Substitutions in a nanobody against a YkgJ family cysteine cluster protein

The target, a YkgJ family cysteine cluster protein: MTDFVPSNDYRECGDCNMCCQGFLPANIHGYQMMQGIPCHFAKNDSVGCGGCTIYEDRPQLCRAFECVWKTSPQVIPEWMQPNKSGVILSAREDKNEQTGEVYEYINMKETFEPVSAQVLNQVLRTCMHYNKNLEYEVNGSWFYHGNGDWINYHVERYGGQKVPGGNMPENQLNQQIIAHGAAEVSE

The starting nanobody, numbered sequentially rather than by an antibody scheme: QVQLVESGGGSVQPGESLRLSCQASGRISDMSSMAWYRQAPGKQRELVARINSYGIIEYGDSAWGRFTISRDNTRNTVYLQMTSLNVEDTAVYYCNGLEKIPGSFFGYLEYWGRGTQVTVSS

Here is the predicted structure of the unmutated complex.
């Protein structure tokens, strides 16, 4: 029996500060960070976590957030660093307070450019391998892959609109091709 | 700890069909995925088919189009329906299961059965 028990040996951010560029909306000490408006305290030419002008005084939101690339070096390849892949991966969970059911999922947020087919395929294969629900953005639209009960719960909770798993931008990545070609696609 | 027991193996002629079963000692609805692997003499073990808790199926190259994985949660059994068998399908077939480690986002425990022999010969 070969178990997988990930270590807590996190990566360093290196030259990445994508989580501070407005793609994950937040209010930081009274200043709004959102699409098109980077964190007020991010250095323009800085790299990595060292690009924060208030690093030692970061609010709890910033102290608690670590992207999946950073926390999971045994799962997420080095080339998927957010500033290189163009996406930010976040580990999240939904809890149905009435039933106590907990759903773990990954959120994939596009940054400056629409996600590439290569990056999307990597994320989908990772989620299938680890049996993780996925909420993901492609060219500004949101899609869902995973447990149907979770998808229904998530959509009801956050939007009131059902946003089913839509067609992927490149239909050659459909479930039959992806499911058949886990080994074929890895080339 | 979950135990996996395969059955349904045997000798068949080329072109025939065979159905393998994997009985689990625990609830397979609690497993994040169940799979069939095979190993022919002198070769590395390879994935045949995997089905996750969502019902998403992944097939290995050799199985695509000919084999079907399914599960019956009420009987705690995973099946592999094999059709159009040829001599290259001769191997020991193993059941595999992955169980999520509580409190770990990506961690899992992996379980293997002892295998069942499938022999295709004329």

Every structure and binding effect described here is computed, not measured.

1. Q: Is Glu58His + Tyr59Ile predicted to weaken the interaction between binder and target? A: No, it is essentially unaffected. In CDR2, Glu58 only grazes the target's Ala182, whereas His58 rests against its Met128, and Ile59 brushes its Asn167. However, the binder shifts, and its Tyr54 loses hydrogen bonds to the target backbone at Asn131 and Asn133. Gains and losses may cancel. The starting design remains the incumbent.

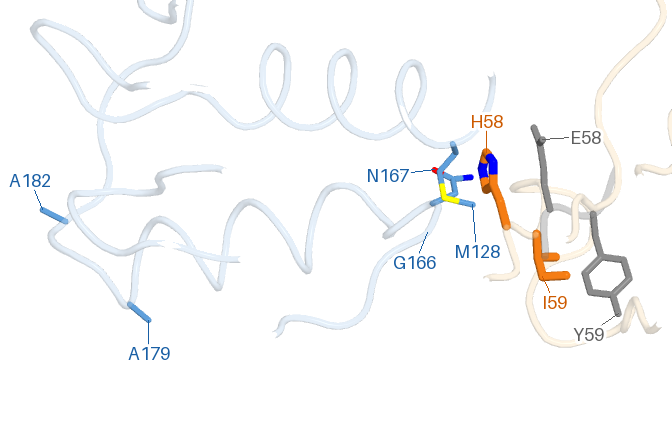
Glu58His + Tyr59Ile near the target's Met128, Asn167 and Ala182, with old side chains in gray, new ones in orange and target residues in blue. In every panel, a dashed line is a polar contact in that particular model; the text counts only contacts that most of the models share.

2. Q: Is Phe105Trp expected to increase affinity for the target? A: No; a decrease is expected. Phe105, in CDR3, nestles among the target's Ala91, Glu104, Tyr105, Ile106 and Lys132, and its backbone hydrogen-bonds to Lys132. The tryptophan variant has no reliable placement, perhaps because the larger ring overfills this site. Phe105 stays.

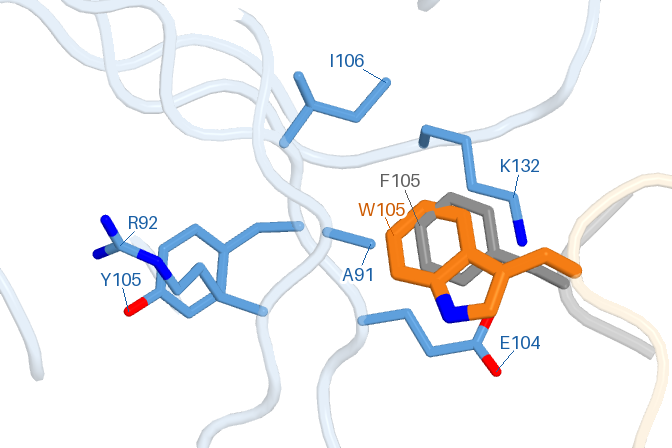
Phe105Trp beside the target's Ala91, Glu104, Tyr105, Ile106 and Lys132.

3. Q: What would you expect Ser32Gly + Tyr108Glu to do to binding strength, if anything? A: Probably weaken it greatly. Ser32, in CDR1, makes a backbone hydrogen bond to the target's Asn131, while Tyr108, in CDR3, lies against its Phe4 and Tyr130. The variant cannot be placed with confidence. Glycine may loosen CDR1, or a charge may sit badly among aromatic rings; the two effects cannot be separated, and both substitutions are dropped.

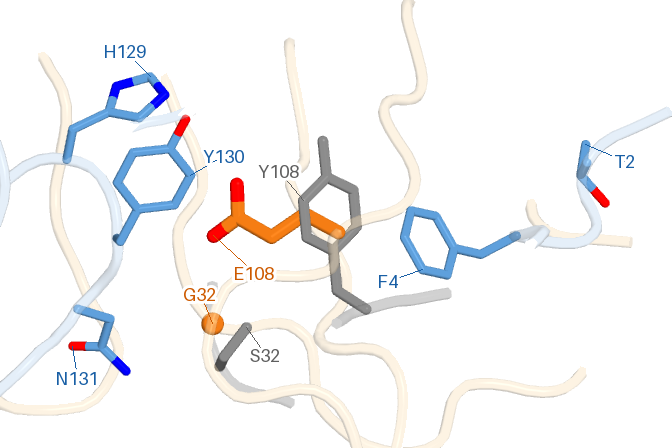
Ser32Gly + Tyr108Glu with the target's Phe4, Tyr130 and Asn131.

4. Q: Does Tyr54Gln + Ser104Asp + Tyr111Asn weaken the modelled interaction? A: Yes, severely. Tyr54, in CDR2, hydrogen-bonds to the target's Asn131 and Asn133 and touches its Lys132, Gly146 and Asn147. In CDR3, Ser104 skims the target's Pro6 and Tyr111 meets its Met1. No dependable binding mode remains. Removing two rings could cost considerable packing, but no single substitution can be blamed. The incumbent stands.

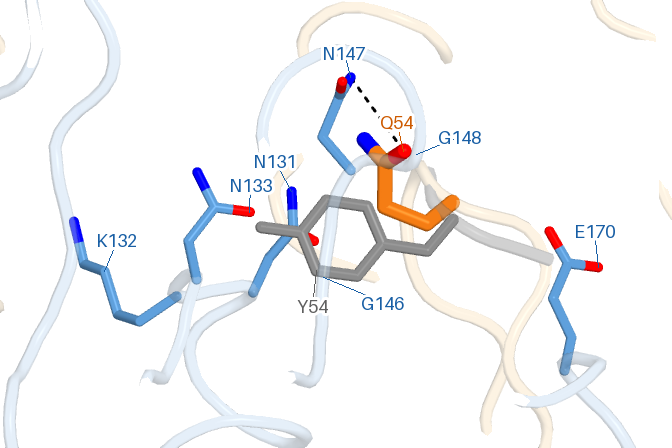
Tyr54Gln among the target's Asn131, Lys132, Asn133, Gly146 and Asn147.

5. Q: Is Tyr54Ser + Glu110Trp expected to raise affinity? A: No; a large drop is expected. Serine has far less reach than Tyr54, and tryptophan adds bulk in CDR3 where Glu110 lies along the target's Thr2 and bonds through its backbone to the target's Asp3. Either could explain why the variant's position becomes uncertain. Neither is kept.

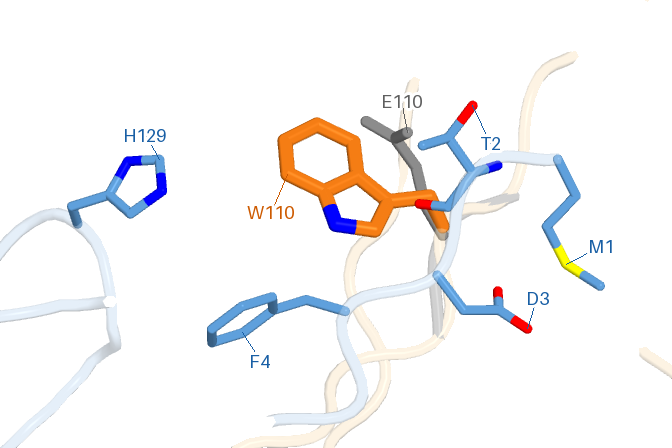
Glu110Trp, overlaid on the earlier design's pose, near the target's Thr2, Asp3 and His129.

6. Q: What would you expect Ile56Leu to do to the strength of binding? A: Probably nothing. Ile56, in CDR2, lightly touches the target's Met128 and His145, and leucine keeps only the brush with His145. The binder shifts and its Tyr54 again loses two hydrogen bonds to the target backbone, suggesting that these are dispensable. Ile56 is retained.

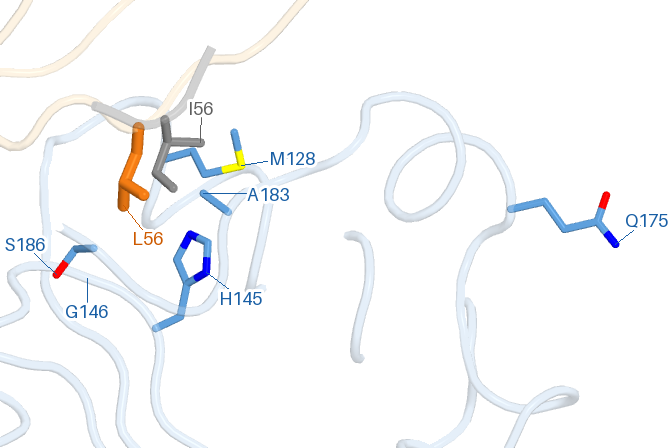
Ile56Leu near the target's Met128, His145 and Gly146.

7. Q: Is Ile56Asn + Tyr108Gly predicted to weaken the interaction? A: No, it tightens. Asn56 settles against the target's Met128 and His145, while Gly108 gives up the tyrosine's contacts with target Phe4 and Tyr130. The binder moves, losing some contacts, including Leu109's with target Asp3. In exchange, its Ser33 and Asn52 hydrogen-bond to the target backbone at His129 and Met128, respectively, and its Arg50 meets that histidine. Trading the target's N-terminal tail for this helical patch may account for the gain, though neither substitution can be credited alone. The pair enters the incumbent.

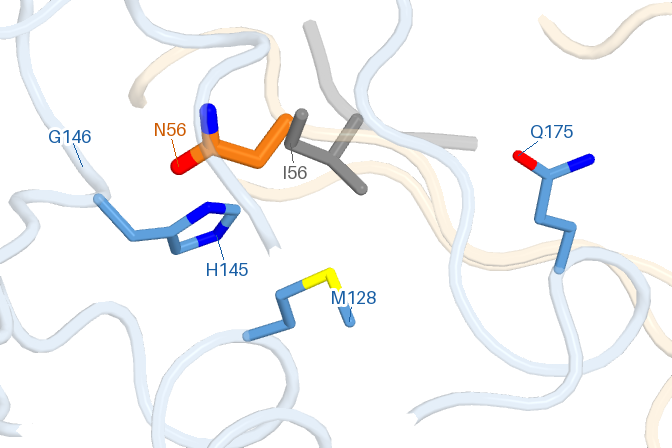
Ile56Asn beside the target's Met128, His145 and Gly146.

8. Q: Is Arg50Lys + Tyr54Arg expected to increase affinity? A: No; a steep decrease is expected. In CDR2, Arg50 rests on the target's His129, and Tyr54 spans its Asn131 to Asn133, Gly146 and Asn147. The variant finds no convincing fit. Lysine lacks arginine's flat guanidinium group, and Arg54 could put positive charge near the target's Lys132, so either may be responsible. Both are discarded.

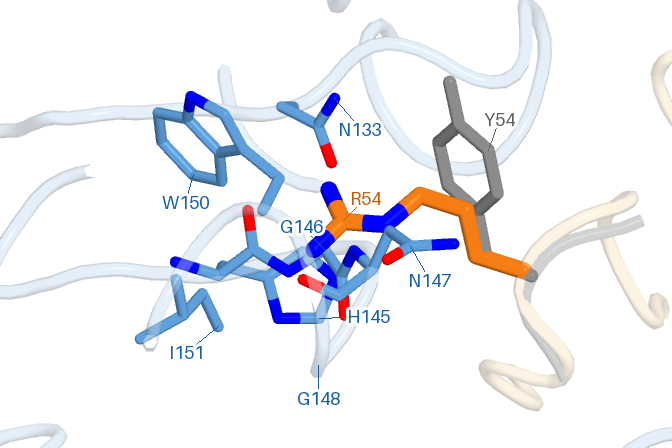
Tyr54Arg, overlaid on the earlier design's pose, with the target's Asn133, Gly146 and Asn147.

9. Q: What would you expect from Ser32Asp + Leu98His + Ser104Thr? A: Probably stronger binding. Asp32 presses against the target's Tyr130 and Asn131, which serine only grazed. His98, in CDR3, keeps leucine's contact with target Tyr130 and adds His129, while Thr104 just reaches the target's Glu104. The binder's Glu110 also gains a hydrogen bond to His129, and its Arg50 and Phe106 reach the target's Met128 and Thr126, respectively. Fuller coverage of this partly polar patch plausibly helps, and all three substitutions are carried forward together.

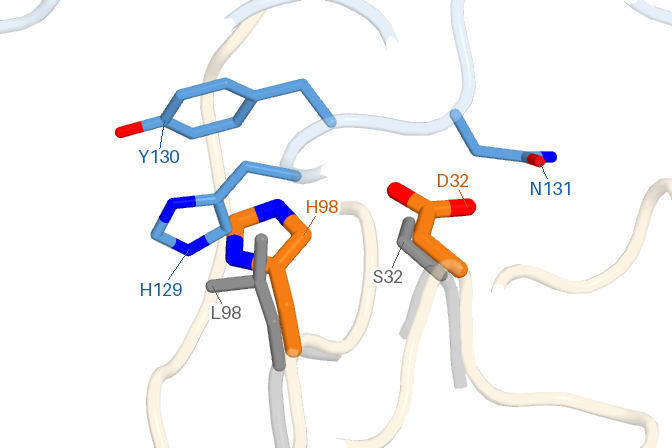
Ser32Asp and Leu98His against the target's His129, Tyr130 and Asn131.

10. Q: Does Ser53Arg weaken the predicted interaction? A: No, the interaction tightens. This CDR2 position keeps its backbone hydrogen bond to the target's Asn131, but exchanges serine's side-chain hydrogen bond for packing against that same residue. No salt bridge appears, so the benefit may come from the longer side chain covering more surface. Arg53 joins the incumbent.

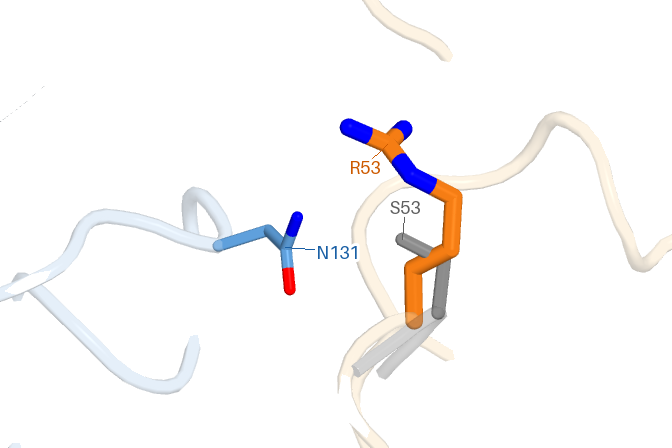
Ser53Arg next to the target's Asn131.

11. Q: Is Tyr54Asp + Ile57Asp expected to increase affinity? A: No; little change is expected. Asp54 hydrogen-bonds to the target's Asn147 but abandons tyrosine's contacts with its Asn131, Asn133 and Gly146. Asp57, also in CDR2, loses a backbone pairing with target Asn167. The binder's Asn52 and Arg53 each lose a contact with Asn131, while its Glu58 reaches the target's Arg125. The new contacts may compensate, and a ring at position 54 appears optional in this setting. The incumbent is unchanged.

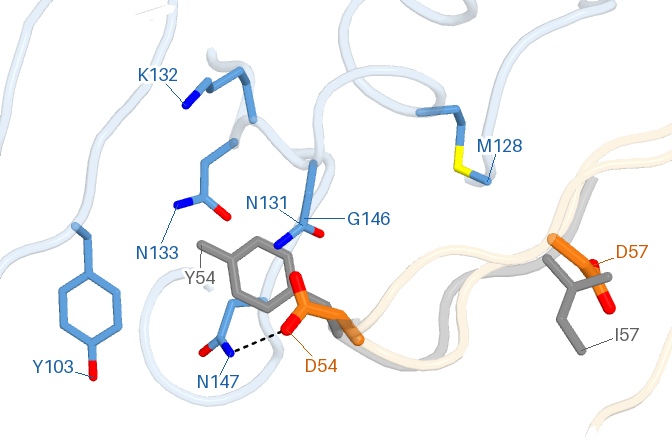
Tyr54Asp + Ile57Asp with the target's Met128, Asn131, Asn133 and Asn147.

12. Q: What would Phe105Asp be expected to do to binding? A: Probably weaken it drastically. The phenyl ring's contacts with the target's Ala91, Tyr105 and Ile106 give way to an uncertain placement of the whole binder. Aspartate likely leaves this largely nonpolar site unfilled and brings negative charge close to the target's Glu104. The substitution is rejected.

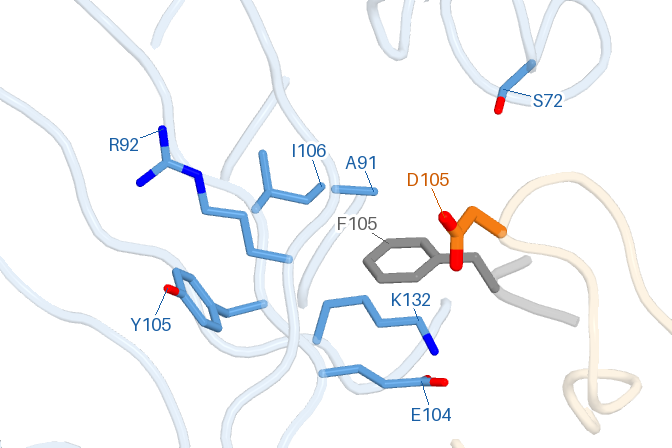
Phe105Asp, overlaid on the earlier design's pose, among the target's Ala91, Glu104, Tyr105, Ile106 and Lys132.

13. Q: Is Lys100Thr predicted to weaken the interaction? A: Yes, greatly. Lys100, in CDR3, forms a salt bridge with the target's Glu104, although it also sits near the like-charged target Lys132. With short, neutral threonine there is no trustworthy pose, which suggests that the salt bridge is worth more than the repulsion costs. Lys100 stays.

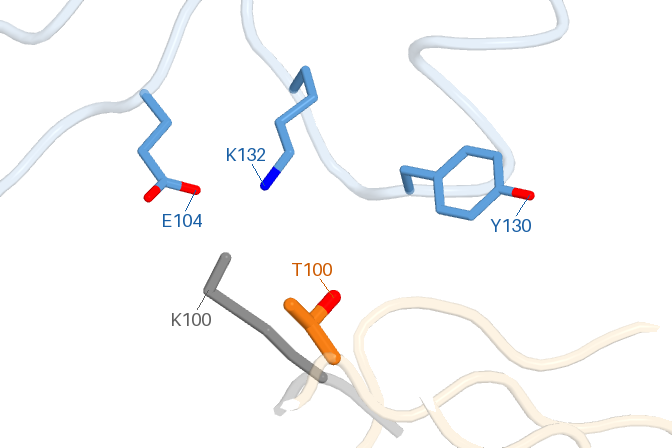
Lys100Thr, overlaid on the earlier design's pose, near the target's Glu104 and Lys132.

14. Q: Is Asn56Leu expected to raise affinity? A: No; essentially no change is expected. Asn56 touches the target's Met128 and His145 and hydrogen-bonds to its Gly146 backbone. Leucine packs against Met128 and Gly146 without that bond. Elsewhere, the binder's Glu58 gains target Arg125, while its Asn52 and Tyr54 each lose a contact with target Asn131. The position seems to accept polar and nonpolar side chains of this size. Asn56 remains.

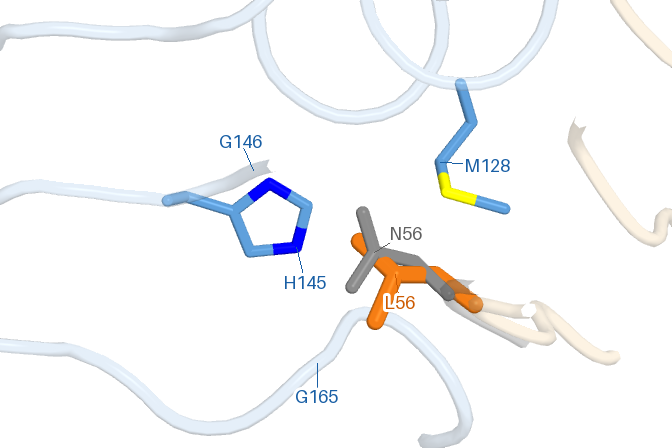
Asn56Leu beside the target's Met128, His145 and Gly146.

15. Q: What would you expect Glu58Phe + Phe105Met + Phe106Tyr to do? A: Probably weaken binding sharply. Glu58 lies against the target's Met128 and pairs with its Gly166 backbone. Phe105 occupies the site by target Ala91, and its CDR3 neighbor Phe106 contacts the target's Val68, Ser72, Val75, Ile106, Thr126, Tyr130 and Lys132. The variant has no credible fit. Disturbing both rings is a likely cause, but this round cannot apportion the loss. None of the three is adopted.

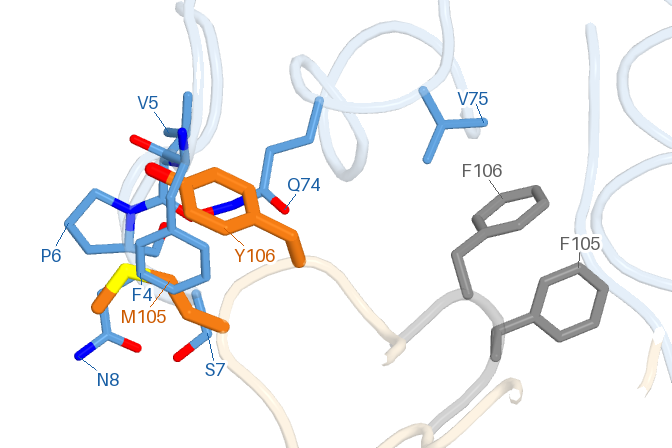
Phe105Met and Phe106Tyr, overlaid on the earlier design's pose, with the target's Phe4, Pro6, Gln74 and Val75.

16. Q: Does Asn56Leu + Tyr59Asn + Phe106Trp weaken the computed interaction? A: Yes, by a wide margin, and the binder's placement becomes unreliable. Asn56Leu alone was neutral, which points toward the other two. Tyr59Asn removes a ring resting on the target's Asn167, and Phe106Trp may crowd the pocket lined by its Val68, Val75 and Ile106. The incumbent stands.

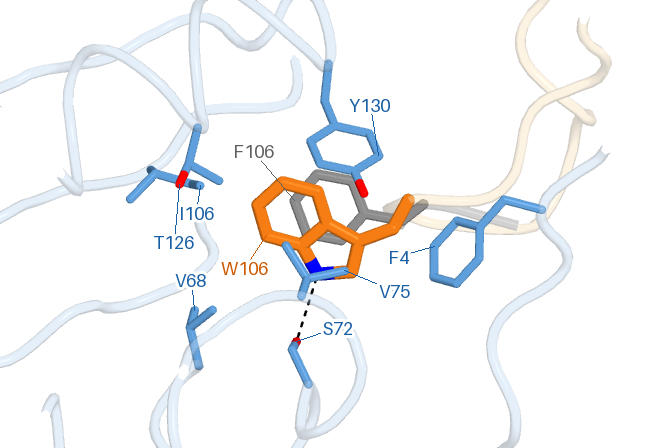
Phe106Trp among the target's Val68, Ser72, Val75, Ile106, Thr126 and Tyr130.

17. Q: Is Arg50Tyr expected to increase affinity? A: No; a large decrease is expected. Arg50 lies across the target's Met128 and His129, and the tyrosine variant cannot be confidently positioned. A rigid ring may be unable to follow arginine's path. The earlier pair containing Arg50Lys also fared badly, hinting that shape matters here and that charge alone is insufficient. Arg50 is kept.

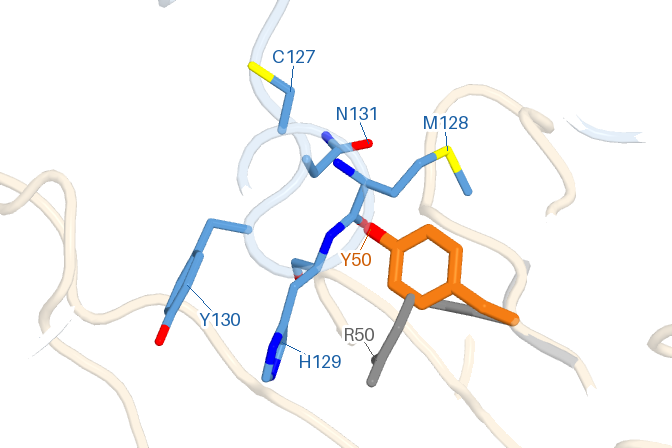
Arg50Tyr, overlaid on the earlier design's pose, near the target's Met128 and His129.

18. Q: What would you expect Phe105Met to do on its own? A: Probably weaken binding greatly. Methionine is hydrophobic, yet no well-defined complex forms once the ring between the target's Ala91, Tyr105, Ile106 and Lys132 is gone. This substitution could by itself account for the loss in round 15. Taken with tryptophan and aspartate, it suggests that the site needs phenylalanine's particular size and flat shape. Phe105 stays.

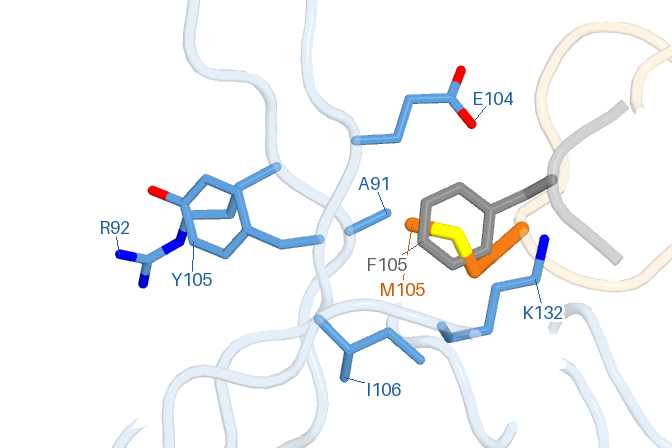
Phe105Met among the target's Ala91, Glu104, Tyr105, Ile106 and Lys132.

The best design overall is the incumbent from round 10, carrying Ser32Asp + Ser53Arg + Ile56Asn + Leu98His + Ser104Thr + Tyr108Gly. It is predicted to bind far better than the starting nanobody, with moderate confidence in the modelled interface.

Its sequence: QVQLVESGGGSVQPGESLRLSCQASGRISDMDSMAWYRQAPGKQRELVARINRYGNIEYGDSAWGRFTISRDNTRNTVYLQMTSLNVEDTAVYYCNGHEKIPGTFFGGLEYWGRGTQVTVSS

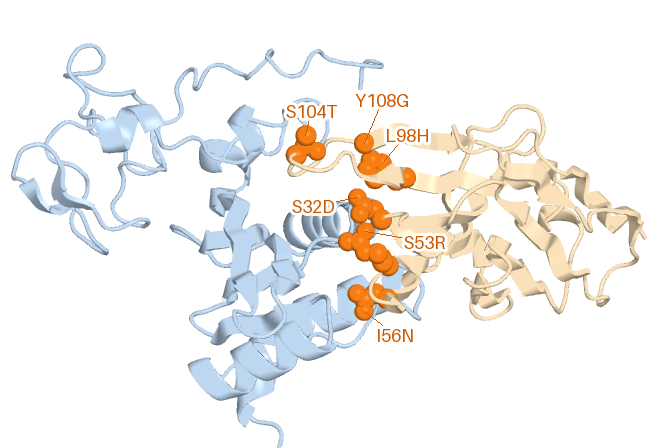
The whole final complex, with the target in pale blue, the binder in pale orange and side chains that differ from the start as orange spheres.

What does this target want from a binder? The predictions favor phenylalanine at binder position 105, set against the target's Ala91, Tyr105 and Ile106, and a long positive side chain at 100 to pair with the target's Glu104. The binder's Phe106, beside target Val68 and Val75, also looks worth keeping, although it was only ever changed alongside other residues.

They also favor close coverage of the target's Met128 to Asn131, mostly by polar side chains. The binder's Arg50 and Arg53 have the most direct support, while Asp32 and His98 helped as part of a group, and Ser33, Asn52 and Glu110 supply hydrogen bonds. Binder position 56 accepts asparagine or leucine, and contact with the target's N-terminal tail appears expendable.

The substitutions to avoid are those that enlarge, charge or remove the ring of Phe105, break the Lys100 salt bridge, or put tyrosine in place of Arg50. Tyr54 is the safer choice at its position: aspartate was tolerated in one pairing, but combinations containing glutamine, serine or arginine there were all predicted to bind much more weakly.